This target is thioredoxin, a small redox protein that reduces disulfide bonds through a pair of cysteines. The binder is a nanobody, a single antibody domain that reaches its target mainly through three loops, CDR1, CDR2 and CDR3. The structures and the changes in binding described here all come from computer prediction; none has been tested in the lab.

Target sequence: MALEITDNTFKELVLDSDKPVLVDFWAVWCGPCRMVGPIVEELANDFEGKAVVGKVDVDNNQQVSVDYGIRNIPTLLIFKNGEVVDKVVGVAPKEVLAEKLSAHL

Starting binder sequence: QVQLVESGGGLVQAGGSLRLSCAASGASSSFKRMTWFRQAPGKEREFVAAVITSDGSTTYLPSVKGRFTISRDNAKNTVYLQMSSLKPEDTAVYYCGGWQLSTGGGLYYSYYWGQGTQVTVSS

A model of the two together, with the target as the first chain:
Amino acid sequence: MALEITDNTFKELVLDSDKPVLVDFWAVWCGPCRMVGPIVEELANDFEGKAVVGKVDVDNNQQVSVDYGIRNIPTLLIFKNGEVVDKVVGVAPKEVLAEKLSAHL
Amino acid sequence: QVQLVESGGGLVQAGGSLRLSCAASGASSSFKRMTWFRQAPGKEREFVAAVITSDGSTTYLPSVKGRFTISRDNAKNTVYLQMSSLKPEDTAVYYCGGWQLSTGGGLYYSYYWGQGTQVTVSS
């Protein structure tokens, strides 16, 4: 349900979106990232039609990670109108992430 | 305190070779993905090569593939970049970076970058 976002699709899926976008920056070897993954999938379902929810694998998409200064994973960025409007670093409860995403609808 | 220190840069003539080193200190655990990148004056930072510590797999910028080799000595917590057939276009500051689990709660990995080492390739 959450979109796979890459260096090549980031502009189209995130920056050019007419909806808020939640982006989960993660890696397969990252235990804390895997704790957040299911939460991100639930948010993708809950916000269908209202917001875009996707994830970026930092191992395979280093350009986007560098462009947005991703120094910690998991990091979740919320974009609106092509700009970062919110940031969460580390594991966070679904309710916190849902509230932050809702604030930008 | 975690630090990454690059060394081995210098001035070399085109066609020559250099070996860069990236030594990690202050780390309590191994870094996960180790990456070399470079930045020439007036240009954006550019990926050069990476090695994944778990399986040793490597990736390279197409323009350096076959000329550069990334390797790691796990016992020394050190990463190397062997550069050969150097070209003036390879002139840049070379940085290494890697991911390490945060000790302050264990809820995320942090990326560390060194201060860089200058490589200058003259024609």

Residues are numbered sequentially along each chain as shown.

The site on thioredoxin surrounds its cysteine pair. W29, P32, M35, V66, I73, V89 and V91 offer mostly nonpolar surface. D59 brings a negative charge, R71 a positive one, and N72, Q62 and Q63 can form hydrogen bonds. A binder here has to cover greasy surface while answering a few polar and charged groups. In each step, the variant is compared with the current lead, which at first is the starting design.

Step 1: S110T

Problem: S110 sits in the binder's CDR3 and makes a hydrogen bond to the target's N72. The mutation S110T keeps the hydroxyl and adds a methyl group. What's the likely effect of S110T?

Solution: Likely a gain in binding, so T110 is carried forward. T110 keeps the predicted hydrogen bond to N72, and the backbone of the neighboring binder residue Y111 gains one to the target's R71. The extra methyl may help to steady this stretch of the loop, though that is an inference.

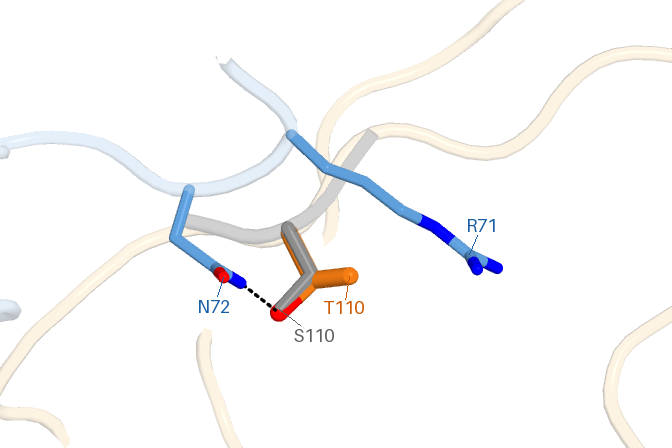
Close-up of S110T with target residues R71 and N72; the old side chain is gray, the new one orange and the target's residues blue. These views use one predicted model apiece and draw its polar contacts as dashes; some don't hold up in repeat predictions, and the text doesn't count them.

Step 2: K32L

Problem: K32, in the binder's CDR1, lies against the target's W29. K32L swaps a long, positively charged side chain for a shorter, nonpolar one. Determine whether binding rises after K32L.

Solution: No, it is predicted to fall, and K32 stays in the current lead. The model does not settle on a position for L32, so no contact with W29 can be counted on. A nonpolar residue beside a tryptophan sounds reasonable, so the loss of the positive charge may be what costs the design.

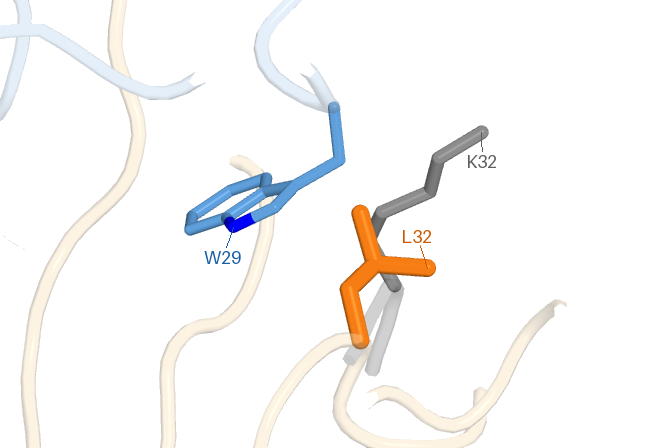
Close-up of K32L with target residue W29.

Step 3: L101R and Y108W

Problem: Two CDR3 residues change together. L101 only grazes the target's P32, while Y108 rests against N72, V89 and G90. L101R adds length and positive charge; Y108W trades one aromatic ring for a larger one. Can the L101R and Y108W variant out-bind the current lead?

Solution: No, it is predicted to tie, and neither mutation is kept. R101 now makes firm contact with P32. W108 still touches N72 and adds a hydrogen bond to it, but gives up V89 and G90. Gains and losses may cancel out, and the pair can't tell us what either mutation does alone.

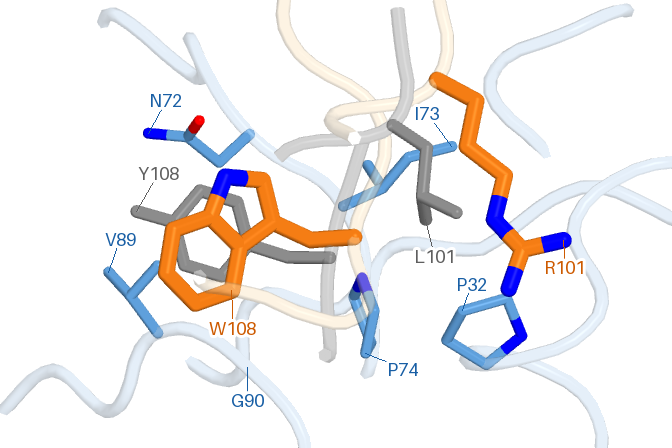
Close-up of L101R and Y108W with target residues P32, N72, I73, P74, V89 and G90.

Step 4: Y111D and Y112N

Problem: Y111, near the end of CDR3, lies against the target's R71 and forms hydrogen bonds to it through its own backbone. Its neighbor Y112 comes only marginally close to R71. Y111D and Y112N replace both aromatic rings with small polar side chains, one of them negatively charged. Identify the impact of the pair on the binding strength of this binder.

Solution: Predicted binding strength decreases, and both tyrosines stay. Neither new residue has a position the model is sure of, so the contacts with R71 are no longer dependable. On charge alone, an aspartate near an arginine should be welcome; losing two large aromatic side chains probably outweighs that. The two mutations are not separated here.

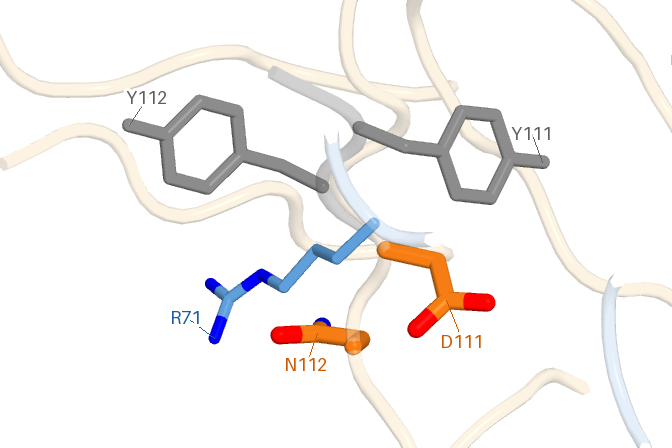
Close-up of Y111D and Y112N, the variant laid onto the earlier design's pose, with target residue R71.

Step 5: R33K and G106T

Problem: R33, in CDR1, touches the target's W29 and D59 and forms a salt bridge with D59. G106, in CDR3, has no steady contact with the target. R33K keeps the positive charge on a slimmer side chain, and G106T gives a bare position a side chain. What's the likely effect of R33K with G106T?

Solution: Likely a large gain in binding, and both mutations join the current lead. K33 keeps the salt bridge with D59 and the contact with W29, while T106 now reaches G90. The added contact from T106 is a plausible contributor, but the mutations arrive together, so neither can claim the gain.

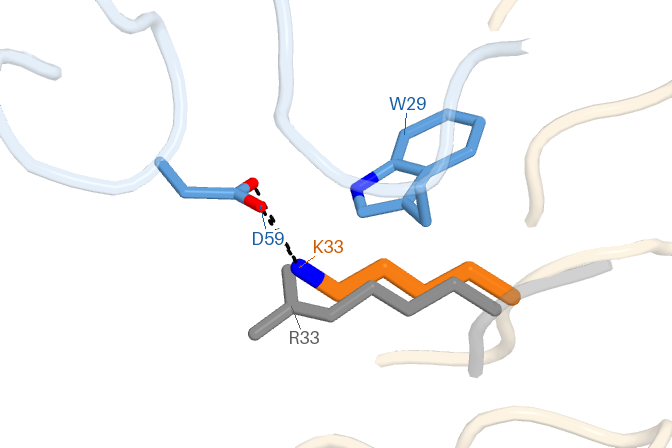
Close-up of R33K with target residues W29 and D59.

Step 6: L107P and T110S

Problem: L107, in CDR3, sits against the target's P32 and M35, and its backbone pairs with that of V91 through a hydrogen bond. T110 holds its hydrogen bond to N72. L107P brings in a rigid residue, and T110S reverses the mutation of step 1. Determine whether binding rises after L107P and T110S.

Solution: No, it is predicted to fall, and the current lead keeps L107 and T110. P107 still touches P32 but loses M35 and the backbone bond with V91. S110 keeps its bond to N72, and T106 picks up a contact with V91. Proline has no backbone N–H to offer, which may explain the lost pairing. Step 1 suggests that serine is also the weaker choice at 110, so both changes may contribute.

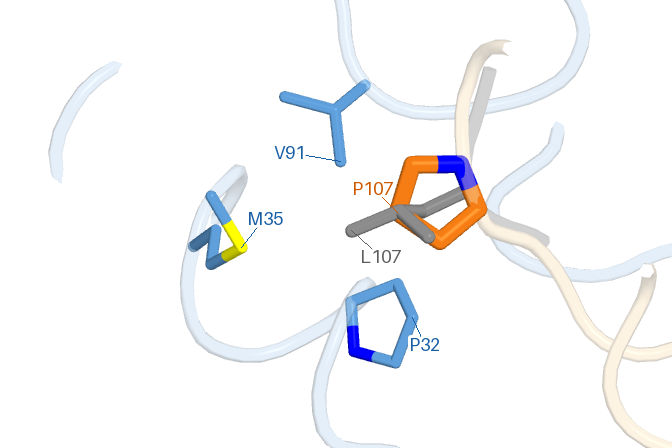
Close-up of L107P with target residues P32, M35 and V91.

Step 7: K32R

Problem: K32 still rests against the target's W29. K32R exchanges one long, positively charged side chain for another. Can the K32R variant out-bind the current lead?

Solution: No, it is predicted to tie, and K32 remains. R32 makes the same contact with W29. With charge and approximate length both preserved, little seems to change. Set beside the predicted loss for K32L, this fits the idea that a positive charge is useful here.

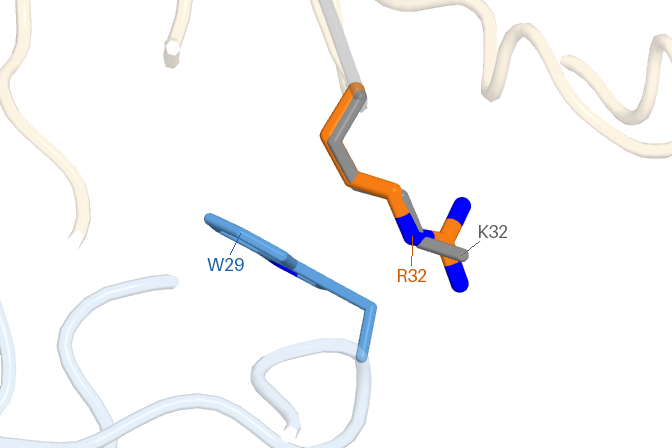
Close-up of K32R with target residue W29.

Step 8: Y109K

Problem: Y109 is at the heart of CDR3's contact with the target. Its ring lies against W29, C30 and P32, and its backbone pairs with that of I73. Y109K replaces the ring with a flexible, charged chain. Identify the impact of Y109K on the binding strength of this binder.

Solution: Predicted binding strength decreases by a large margin, and Y109 stays. The model finds no reliable position for K109, so none of the tyrosine's contacts can be assumed to survive. Here a single mutation is responsible. The likely reason is that a charged chain is a poor substitute for an aromatic ring against this largely nonpolar surface.

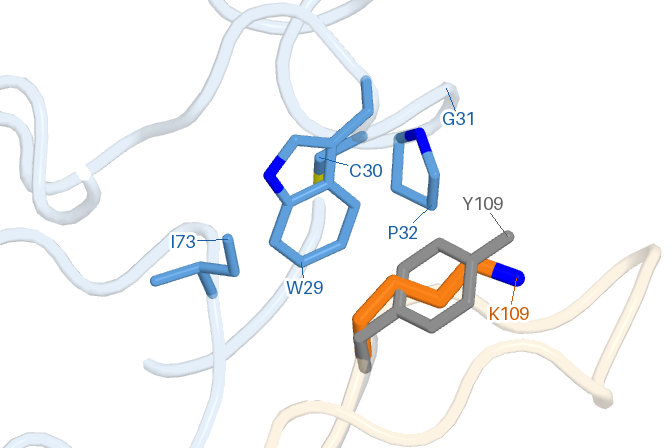
Close-up of Y109K with target residues W29, C30, G31, P32 and I73.

Step 9: L107P and T110Q

Problem: L107 again starts with its contacts to the target's P32 and M35 and its backbone bond with V91, and T110 with its hydrogen bond to N72. This time L107P is joined by T110Q, which puts a longer polar side chain at 110. What's the likely effect of L107P with T110Q?

Solution: Likely a large loss in binding, so neither mutation is kept. P107 again holds only P32. Q110 loses the hydrogen bond and makes just slight contact with R71 and N72. Y108 lets go of G90, while T106 gains V91 and Y111 gains contact with R71. Step 6 paired the same proline with serine and had a smaller predicted loss, which suggests that glutamine suits position 110 less well than serine does.

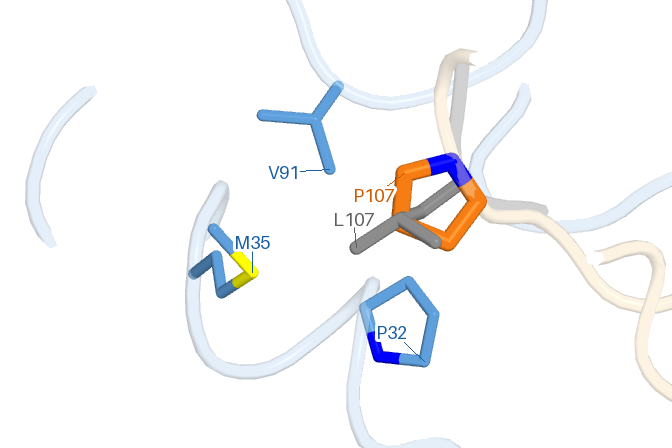
Close-up of L107P with target residues P32, M35 and V91.

Step 10: Y111M

Problem: In the current lead, Y111 is joined to the target's R71 by a hydrogen bond between the two backbones. Y111M leaves that backbone in place but replaces the aromatic side chain with a flexible, nonpolar one. Determine whether binding rises after Y111M.

Solution: No, it is predicted to fall, and Y111 stays. The backbone bond to R71 survives. Elsewhere L101 gains contact with P32, but the binder's W113 loses its contact with R71. As the backbone bond is intact, the tyrosine side chain itself seems to matter, perhaps through its aromatic bulk beside W113.

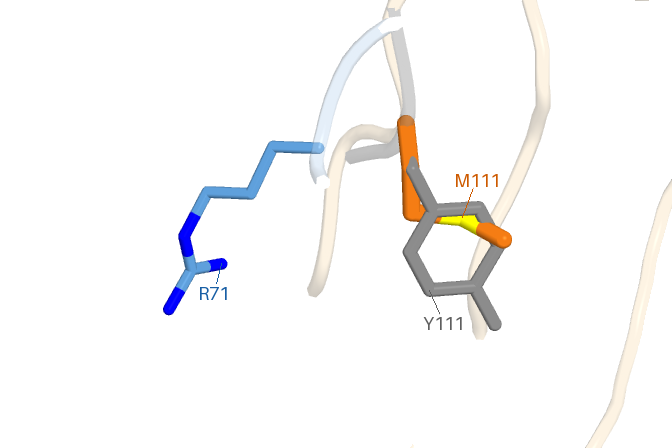
Close-up of Y111M with target residue R71.

Step 11: I52M

Problem: I52, in CDR2, sits against the target's W29. I52M stays nonpolar but swaps a branched side chain for a longer, more flexible one. Can the I52M variant out-bind the current lead?

Solution: Yes, it is predicted to, and M52 is carried forward. M52 keeps the contact with W29, and L101 now settles against P32. The longer side chain may adapt better to the broad tryptophan, though the listed contact at position 52 is the same as before.

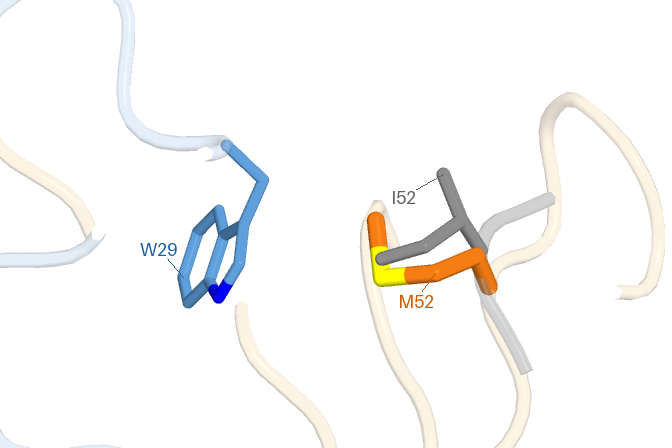
Close-up of I52M with target residue W29.

Step 12: L107I and Y111F

Problem: L107 touches the target's P32 and M35 and pairs with V91 through its backbone; Y111 pairs with R71 in the same way. L107I moves the branch point of a nonpolar side chain, and Y111F removes only a hydroxyl. Identify the impact of the two mutations on the binding strength of this binder.

Solution: Predicted binding strength decreases, and the current lead is unchanged. Both backbone bonds persist, and the binder's F37 gains contact with Q62, but I107 no longer reaches M35. That lost nonpolar contact may account for part of the drop. The share owed to the missing hydroxyl can't be separated out.

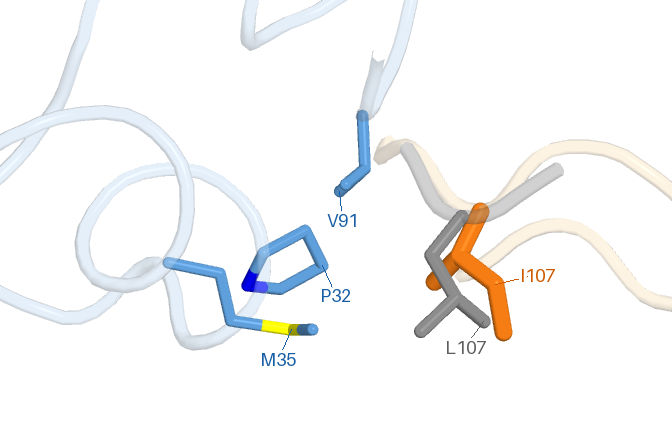
Close-up of L107I with target residues P32, M35 and V91.

Step 13: L107I and Y109F

Problem: L107I returns, now with Y109F. L107 has the same contacts with P32, M35 and V91, while Y109 covers the target's W29, C30 and P32 and pairs with I73 through its backbone. Y109F keeps the ring and drops the hydroxyl. What's the likely effect of L107I with Y109F?

Solution: Likely a loss in binding, and both original residues stay. F109 retains every contact listed for Y109, while I107 again misses M35. The repeated loss of M35 is consistent with leucine being the better fit at 107, but removing the hydroxyl at 109 may also cost something.

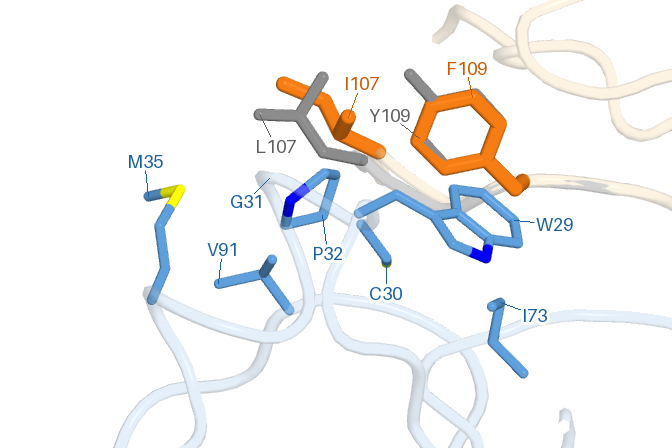
Close-up of L107I and Y109F with target residues W29, C30, G31, P32, M35, I73 and V91.

Step 14: M52I and L107N

Problem: M52 lies against the target's W29, and L107 against P32 and M35, with its backbone bond to V91. M52I reverses step 11, and L107N puts a polar side chain where a nonpolar one was. Determine whether binding rises after M52I and L107N.

Solution: No, it is predicted to fall, and M52 and L107 remain. I52 still touches W29. N107 keeps the backbone bond with V91 but loses both P32 and M35, as might be expected of a polar side chain facing nonpolar surface. Step 11 indicates that isoleucine is probably a step back too, so the loss may be shared.

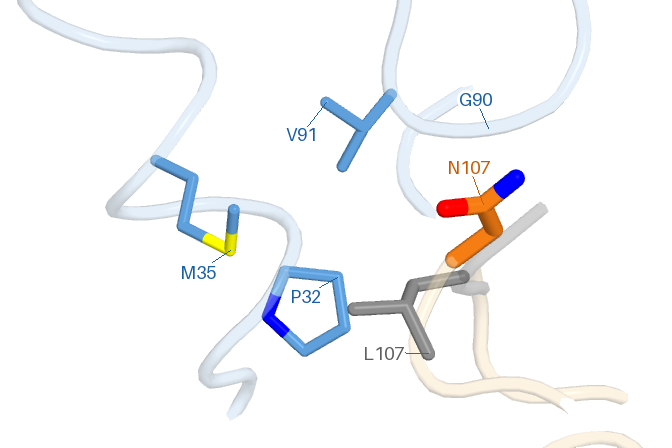
Close-up of L107N with target residues P32, M35, G90 and V91.

Step 15: K32E

Problem: K32 keeps its place against the target's W29. K32E reverses the charge from positive to negative. Can the K32E variant out-bind the current lead?

Solution: No, it is predicted to fall short, and K32 stays. E32 still touches W29, so the contact alone does not explain the result. The charge might: arginine ties at this position, while the neutral leucine and the negative glutamate both lose.

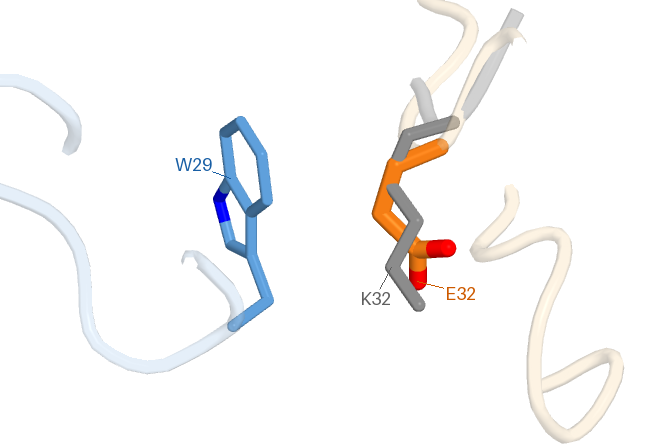
Close-up of K32E with target residue W29.

Step 16: M52Y

Problem: M52 rests against the target's W29. M52Y replaces its flexible chain with a bulkier, more rigid aromatic ring. Identify the impact of M52Y on the binding strength of this binder.

Solution: Predicted binding strength decreases sharply, and M52 stays. Y52 still touches W29, so the contacts do not account for the size of the loss. The ring may simply be too bulky or rigid for this spot, but that is only a guess.

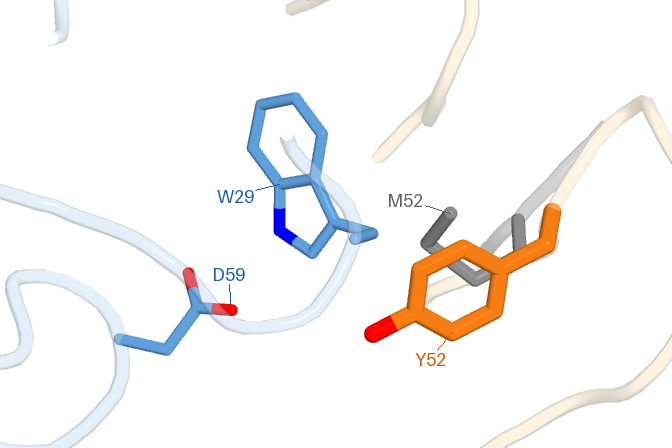
Close-up of M52Y with target residues W29 and D59.

The best design overall is the lead left standing after M52Y. It carries R33K, I52M, G106T and S110T, and its binding is predicted to be far stronger than that of the starting design.

Final binder sequence: QVQLVESGGGLVQAGGSLRLSCAASGASSSFKKMTWFRQAPGKEREFVAAVMTSDGSTTYLPSVKGRFTISRDNAKNTVYLQMSSLKPEDTAVYYCGGWQLSTGGTLYYTYYWGQGTQVTVSS

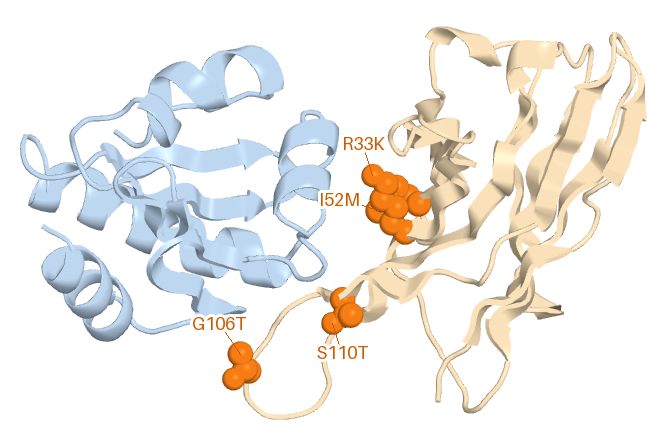
The whole final complex, with the target pale blue, the binder pale orange, and the side chains that differ from the start as orange spheres.

What this target wants from a binder

The predictions favor a CDR3 that covers the nonpolar surface around W29, C30 and P32 and pairs its backbone with I73, R71 and V91. Position 109 wants an aromatic residue: lysine alone is predicted to be very costly, and tyrosine is safer than phenylalanine, which was tried only alongside L107I. Position 107 favors leucine, which reaches both P32 and M35. Proline, isoleucine and asparagine all lose that second contact, though each came with another mutation.

At 110, a small hydroxyl side chain suits N72, with threonine favored over serine; glutamine looks worse, on paired evidence. At 111, tyrosine is favored. Methionine alone is predicted to weaken binding even with the backbone bond to R71 intact.

CDR1 should bring positive charge. Lysine and arginine look equivalent at 32, while leucine and glutamate lose. At 33, a basic residue forms a salt bridge with D59; lysine came in with T106, so its own benefit is unproven, as is that of the threonine. In CDR2, position 52 favors flexible methionine against W29 over isoleucine, and tyrosine is best avoided.

W99, R45 and F47 also touch the target in the final model, but no mutation tests them. The broader caution is that keeping a contact is not enough: E32 and Y52 both still touch W29, yet both are predicted to bind less well.